Side-chain swaps in a nanobody designed against an anti-sigma factor antagonist

The starting design was a 118-residue nanobody (VHH) that lay against a mostly helical face of an anti-sigma factor antagonist from Micromonospora, possibly a single domain of that protein. All structures and binding effects described here were computed, and none was measured. Residues are numbered sequentially along each chain, not by an antibody scheme.

Target sequence: MTDSGDRFSVVMEVLDHAVELRPVGEIDIATVSAFRAALWAAPARPVVRVDLSCVPLLSAAGVRALAAAHLRVRARGGELVLVDPAPVVARVLRVTGLHRVVPVRESGRARELLTCVAA

Starting nanobody: EVQLQASGGGLVQPGGSLRLSCAASGITFDDYLMSWYRQAPGKQREVVATIVIGDFVDYQDSVEGRFTISRDMAKNTVYLQMNSLKPEDTAVYFCNAQSERDRALNYWGQGTQVTVSS

Computed backbone of the complex, before any changes:
């Protein structure tokens, strides 16, 4: 029987001074373990960027995973940045208060929606 | 001046409990990431538990489920409740405050010794 978890993935790109993580799919109780595993597996870099443009839903568990990642990155002297959350996700970040803890940036990359491909 | 005063350390038997306190003056906690670090003899200082605004927390894997970080904003104090203590928890524990808005603002308290032995 095919595991429905196969439809959630995290695309990772490792650069000299940053690591970029792009989760694709909903982050909820069923997928948060995979998301957390990707966050923990990222090689150490001064900047960790999490691109949320392909995340249509972010649960409370997902918010806690992002907060934990921020605290771990800050403990080693780095910076975690959230990029391009969809409006519904941006509202979740605001309601939970995570936006006051982790920088949230917008790039204005409308054409980047074409890159939402689950691996 | 900014001061972080850590207290509550001591000698306990394995399985025992201690509560560490970090009283701050000269800063307000609402803009700070507050952490407990520990340093065992011959080892590097390592983060144990962290709390930030909104009560988001993170724990080192080896202490998760046994330690709880909390804060009392009225008393300007951060706590570390340490249960089910093990000999490997023996270390000097330090309180740290790091500004989320200005990374140059990073303060350390004096350490408090925790010793877990039979």
């Amino acid at each position: 029987m095919t595991d429905s978890g196969d439809r959630f993935s995290v695309v990772m790109e490792v650069l000299d001074h940053a690591v970029e993580l792009r989760p694709v799919g909903e982050i909820d109780i069923a997928t948060v373990s995979a998301f957390r595993a990707a966050l923990w597996a990222a090689p150490a870099r001064p900047v960790v960027r999490v691109d949320l443009s392909c995340v249509p839903l972010l649960s409370a568990a997902g918010v806690r995973a992002l907060a934990a990642a921020h605290l771990r990155v800050r403990a080693r002297g780095g910076e975690l940045v959230l990029v391009d959350p969809a409006p519904v996700v941006a509202r979740v970040l605001r309601v939970t208060g995570l936006h006051r803890v982790v920088p949230v940036r917008e790039s204005g990359r409308a054409r980047e929606l074409l890159t939402c491909v689950a691996a | 001046e900014v001061q972080l005063q850590a207290s509550g350390g001591g000698l306990v038997q394995p399985g025992g409990s201690l509560r560490l306190s970090c009283a701050a003056s000269g800063i307000t906690f609402d803009d700070y990431l507050m952490s407990w670090y520990r340093q065992a003899p011959g080892k590097q200082r390592e983060v144990v538990a962290t709390i930030v605004i909104g009560d988001f927390v993170d724990y080192q894997d080896s202490v998760e489920g046994r330690f709880t970080i909390s804060r009392d904003m009225a008393k300007n104090t951060v706590y570390l409740q340490m249960n089910s203590l093990k000999p490997e928890d023996t270390a000097v524990y330090f309180c740290n405050a790091q500004s989320e808005r200005d990374r140059a603002l990073n303060y350390w308290g004096q350490g408090t010794q925790v010793t877990v032995s039979s």

The binder's CDR2 covered a nonpolar patch, with F56 against target V63, A67, G97, L98 and V101. Binder L33, T50, V52 and D58 surrounded target L71, and framework V47 rested on target A75. Binder D58 and D61 formed salt bridges with target R72, while CDR3 gathered around target R74.

Round 1 made the CDR2 swaps V52A+I53V. Binder V52 had packed against target L71 and V101, and I53 had grazed target R100 and V101. With both in place, the binder was predicted to far outperform the starting design, and it became the best design so far. Both smaller side chains touched the target only lightly. Trimming them may have eased the loop's fit, but the contacts did not explain the gain.

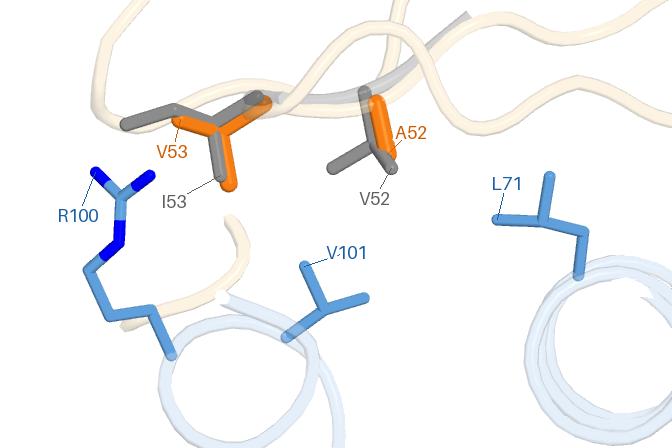
V52A+I53V beside target L71, R100 and V101, with old side chains gray, new ones orange and target residues blue. Each close-up shows one of several predicted models, with close polar atoms joined by dashes; the text counts only contacts that most of the models share.

Round 2 tried T50Y+E100S. Binder T50 had rested on target L71, while E100 had hydrogen-bonded to target H70 and formed a salt bridge with R74. Were the pair adopted, the model suggested, the target would be held far more weakly, so it was dropped. No reliable pose emerged. Tyrosine may have been too large for the space by L71, and serine could not keep the salt bridge.

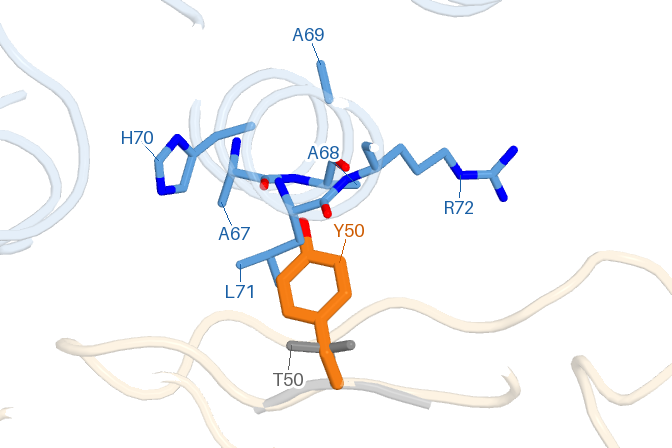
T50Y, overlaid on the earlier pose, beside target A67 through R72.

Round 3 introduced Y59D+S99P. Binder Y59 and S99 had made backbone hydrogen bonds to target R72 and R74, respectively. The predicted effect was to weaken binding, and neither swap was kept. Binder D59 now paired with target R36 and R64, P99 retained the bond to R74, and E100 gained one. However, binder D61 lost target R72 and binder R103 lost its bond to target G78, suggesting a shift that cost more than the new salt bridges returned.

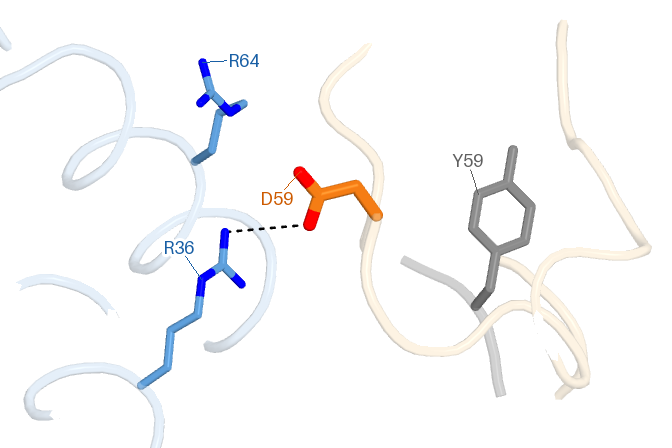
Y59D with target R36 and R64, the old binder overlaid on the new pose.

Round 4 tested F56S+R103Y. Binder F56 had filled the nonpolar patch, and R103 had hydrogen-bonded to the backbone of target G77 and G78, close to the like-charged R74. In the model, the pair seemed highly unfavorable to binding and was discarded. The variant could not be placed with confidence. Small, polar serine would probably leave the patch uncovered, and tyrosine may not have reproduced the arginine's bonds.

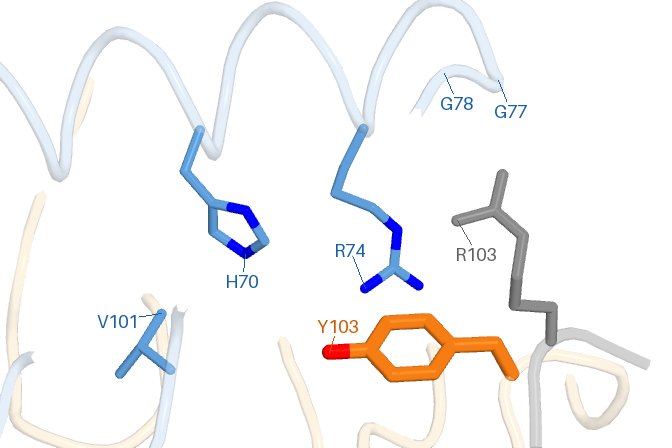
R103Y, overlaid on the earlier pose, near target H70, R74, G77, G78 and V101.

Round 5 made D58N+S99D. Binder D58 had packed against target A68, L71 and R72, pairing with the arginine, and S99 had bonded to target R74 through its backbone. Our model estimated that binding was essentially unchanged, and the best design so far stayed. N58 preserved the packing without the salt bridge, and D99 kept the backbone bond. Binder Y59 and E100 lost their bonds to target R72 and H70. The charge at 58 thus appeared dispensable, unless D99 compensated.

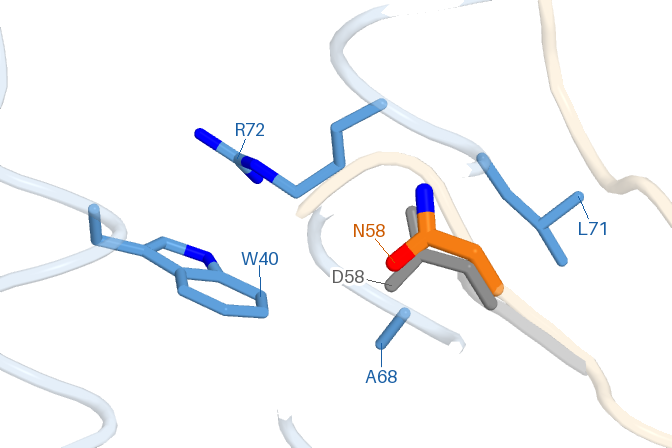
D58N beside target W40, A68, L71 and R72.

Round 6 combined F56L+D58E, changing the binder's ring on the nonpolar patch and its aspartate at target R72. With these swaps, the binder was predicted to fall far short of the best design so far, and both were rejected. The model found no dependable pose. Although each swap preserved chemical character, leucine lacks the broad ring and glutamate reaches farther, so shape may have mattered.

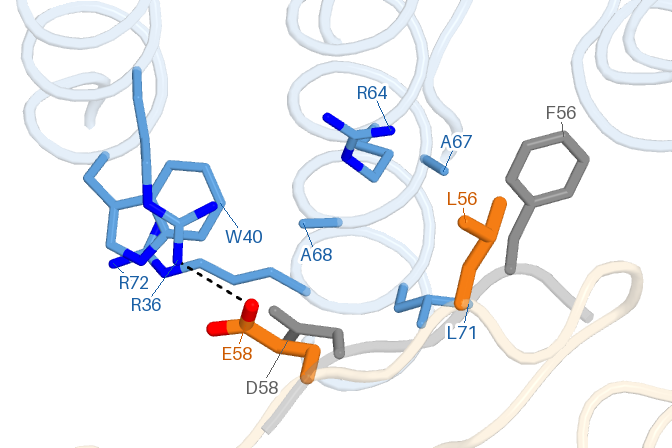
F56L+D58E near target R36, W40, R64, A67, A68, L71 and R72.

Round 7 tried D58Y+S99H, again replacing binder residues that met target R72 and R74. With this pair, the target was expected to be held more tightly, and the variant became the best design so far. Y58 kept the aspartate's packing and also reached target W40, while H99 kept the backbone bond to R74. Binder A52 settled against target L71 and E100 gained a backbone bond to R74. Extra packing may have outweighed the loss of the links from binder 58, 59 and 61 that had given R72 its polar partners, and of E100's bond to target H70.

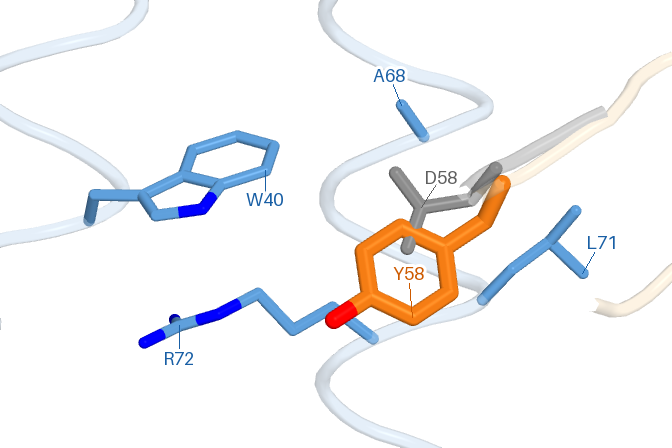
D58Y beside target W40, A68, L71 and R72.

Round 8 introduced Y58D+E100R. Binder Y58 had lain against target W40, A68, L71 and R72, and E100 had made a backbone bond to target R74. The computed effect was to strengthen binding, and both swaps were carried forward. D58 restored its salt bridge to R72, and binder Y59 and D61 rejoined that arginine, although the W40 contact and A52's packing on L71 were lost. Binder R100 kept the bond to R74 and added one to the backbone of the target's own R100, which also paired with binder D30. This wider polar network probably explained the gain.

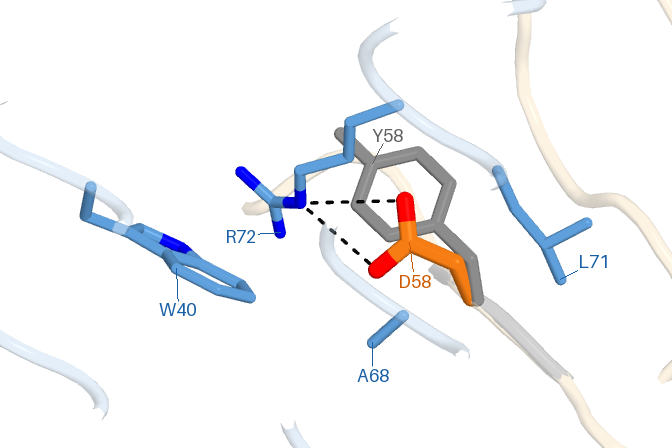
Y58D beside target W40, A68, L71 and R72.

Round 9 tested D58I+Y59L at two binder positions that held target R72, by a salt bridge and a backbone bond. The pair seemed, in the prediction, very unfavorable to binding and was not retained. No trustworthy pose was obtained. Lost charge alone was an unlikely cause, since asparagine and tyrosine had been tolerated at 58. Branched isoleucine or removal of the ring at 59 may have disturbed the fit.

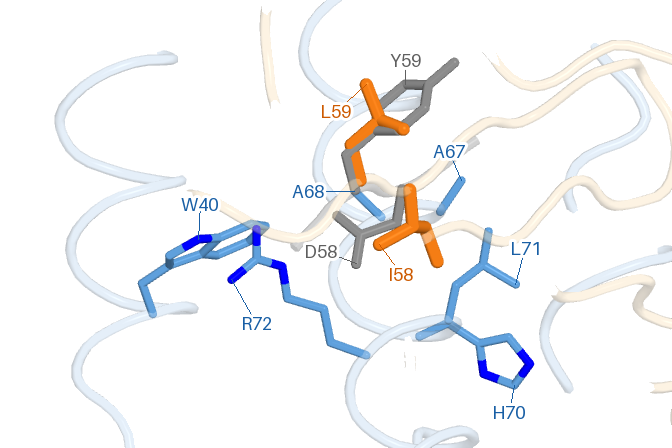
D58I+Y59L, overlaid on the earlier pose, near target W40, A67, A68, H70, L71 and R72.

Round 10 made L33V+Y59R. Binder L33, in CDR1, had packed against target L71 and R74, and Y59 had bonded to target R72. Our model estimated that the pair diminished binding, and it was set aside. V33 still touched R74 but no longer reached L71, a plausible cost. R59 kept the backbone bond, though it added positive charge near an arginine-rich surface.

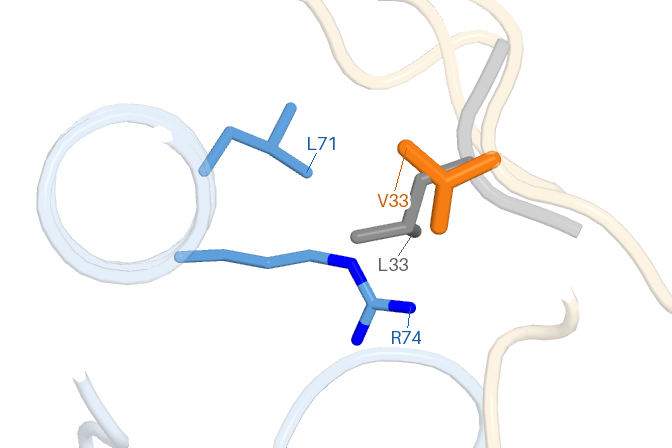
L33V with target L71 and R74.

Round 11 tried T50P+R101P. Binder T50 had touched target L71, whereas R101, in CDR3, had no lasting target contact. Carrying both prolines, the binder was predicted to perform far below the best design so far, and they were dropped. Its placement was uncertain. Proline restricts the backbone and removes an amide hydrogen, so either swap could have distorted the binding surface.

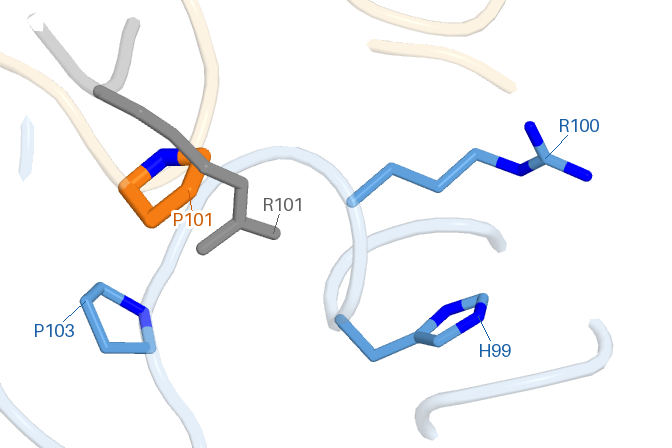
Binder R101P near target H99, R100 and P103.

Round 12 introduced V57I+Y59G. Binder V57 had only brushed target A68 and L71, and Y59 had bonded to target R72. Had the pair been adopted, the predicted hold on the target would have been much weaker, so it was rejected. No convincing pose was found. Glycine may have loosened the backbone that met R72, though crowding by isoleucine could not be excluded.

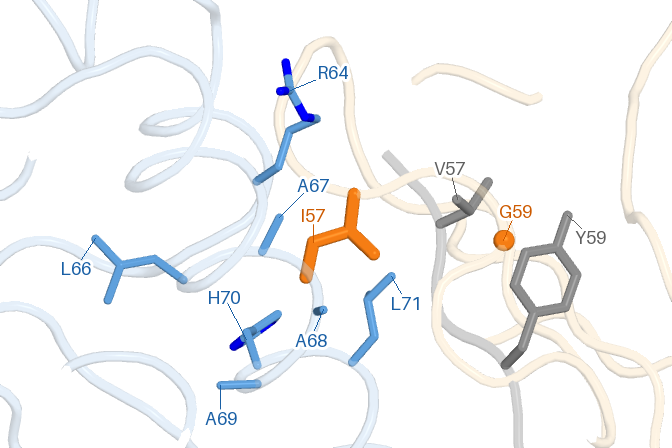
V57I+Y59G, overlaid on the earlier pose, near target R64 and L66 through L71.

Round 13 tested V53I+R100E, restoring two starting residues. Binder V53 had packed against target R100, and binder R100 had bonded to that residue's backbone and to target R74. The modelled effect was to weaken binding greatly, and neither reversal was kept. I53 still packed on target R100 and E100 still bonded to R74, but the bond to the target's backbone disappeared. So did binder D30's salt bridge and A52's packing on target V101. The binder's arginine had probably helped secure this edge, although its role was not isolated.

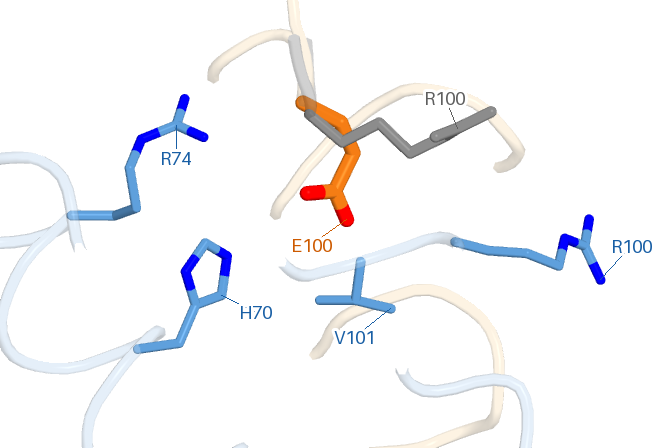
Binder R100E near target H70, R74, R100 and V101.

Round 14 made R101Y+L105Y at two binder CDR3 positions without steady target contacts. The computation suggested that the pair was strongly unfavorable to binding, and it was discarded. The pose could not be established. The contacts offered no explanation, but two large rings may have reshaped the loop.

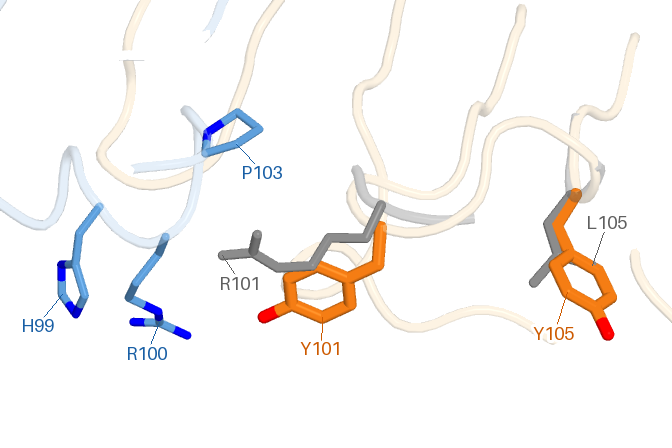
Binder R101Y+L105Y, overlaid on the earlier pose, near target H99, R100 and P103.

Round 15 combined F56L+R101I. Binder F56 had spanned the nonpolar patch, while R101 had made no persistent contact. Our model estimated that binding was sharply diminished, and the pair was dropped. L56 touched only target A67, and I101 found no steady partner. Binder D30 and V53 lost target R100, and A52 lost target V101. Leucine apparently could not fill the patch, though the swap at 101 may have contributed.

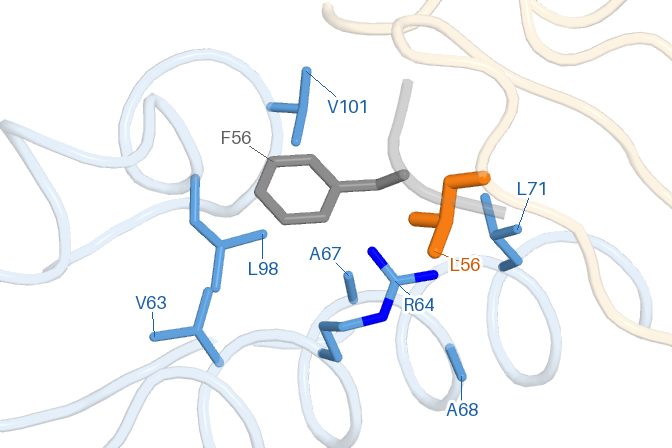
F56L near target V63, R64, A67, A68, L71, L98 and V101.

Round 16 tried T50M+Y59G, changing binder residues that met target L71 and R72. With these in place, the binder was predicted to do far worse than the best design so far, which was retained. No pose was well supported. Methionine may have crowded L71, but glycine at 59 had already accompanied a similar result.

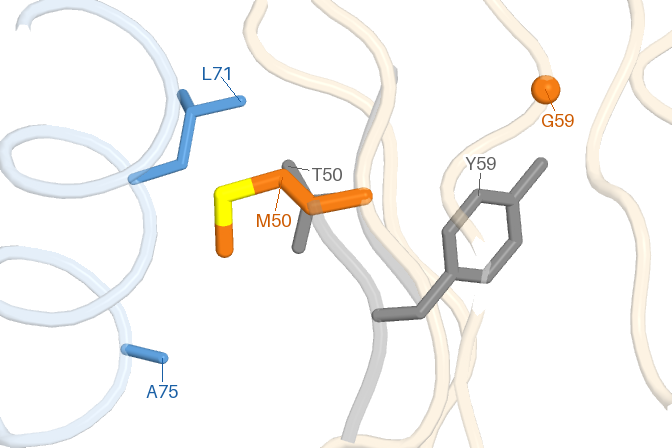
T50M+Y59G, overlaid on the earlier pose, near target L71 and A75.

Round 17 tested F56I+R103L. Binder F56 had covered the nonpolar patch, and R103 had bonded to the backbone of target G77 and G78. With this pair, the target was expected to be held far more weakly, and it was rejected. The model could not settle on a pose. Isoleucine probably covered less of the patch, and a leucine side chain cannot form hydrogen bonds.

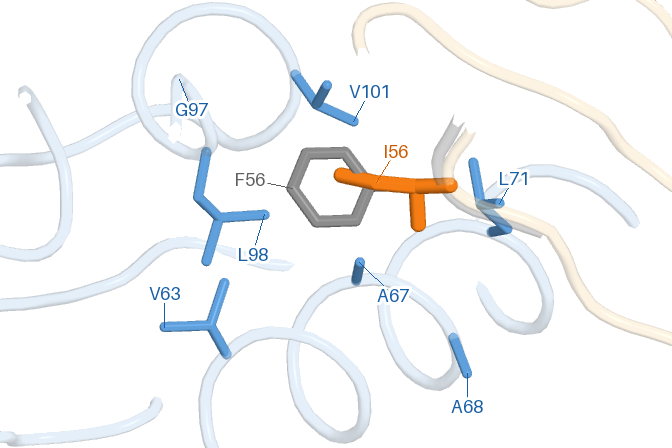
F56I, overlaid on the earlier pose, near target V63, A67, A68, L71, G97, L98 and V101.

The best design overall came from round 8 and differed from the start by V52A+I53V+S99H+E100R. It was predicted to bind far better than the starting design, with a confidently modelled interface.

Final nanobody: EVQLQASGGGLVQPGGSLRLSCAASGITFDDYLMSWYRQAPGKQREVVATIAVGDFVDYQDSVEGRFTISRDMAKNTVYLQMNSLKPEDTAVYFCNAQHRRDRALNYWGQGTQVTVSS

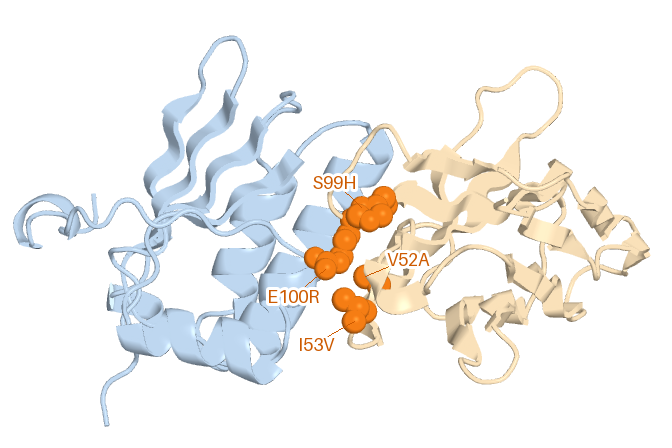
The whole final complex, with the target pale blue, the binder pale orange and side chains that differ from the start as orange spheres.

For this target, the predictions favored nonpolar packing bordered by polar contacts to arginines, although every swap was tested in a pair. The patch around target V63, A67, L98 and V101 was best served by phenylalanine at binder 56. Around target L71, V101 and R100, the preferred binder residues were L33 and the compact T50, A52 and V53. Target R72 was held by binder D58, D61 and the backbone of Y59, with asparagine or tyrosine also workable at 58. Target R74 took hydrogen bonds from binder Q98 and the backbone at 99 and 100. Arginines at binder 100 and 103 reached the target's backbone, and binder D30 paired with target R100.

The predictions argued against a smaller, nonaromatic residue at binder 56, bulk or proline at 50, and replacement of Y59 or R103. They also cautioned against changing binder R101, since every variant that did so fared far worse even though that residue had no steady contact with the target.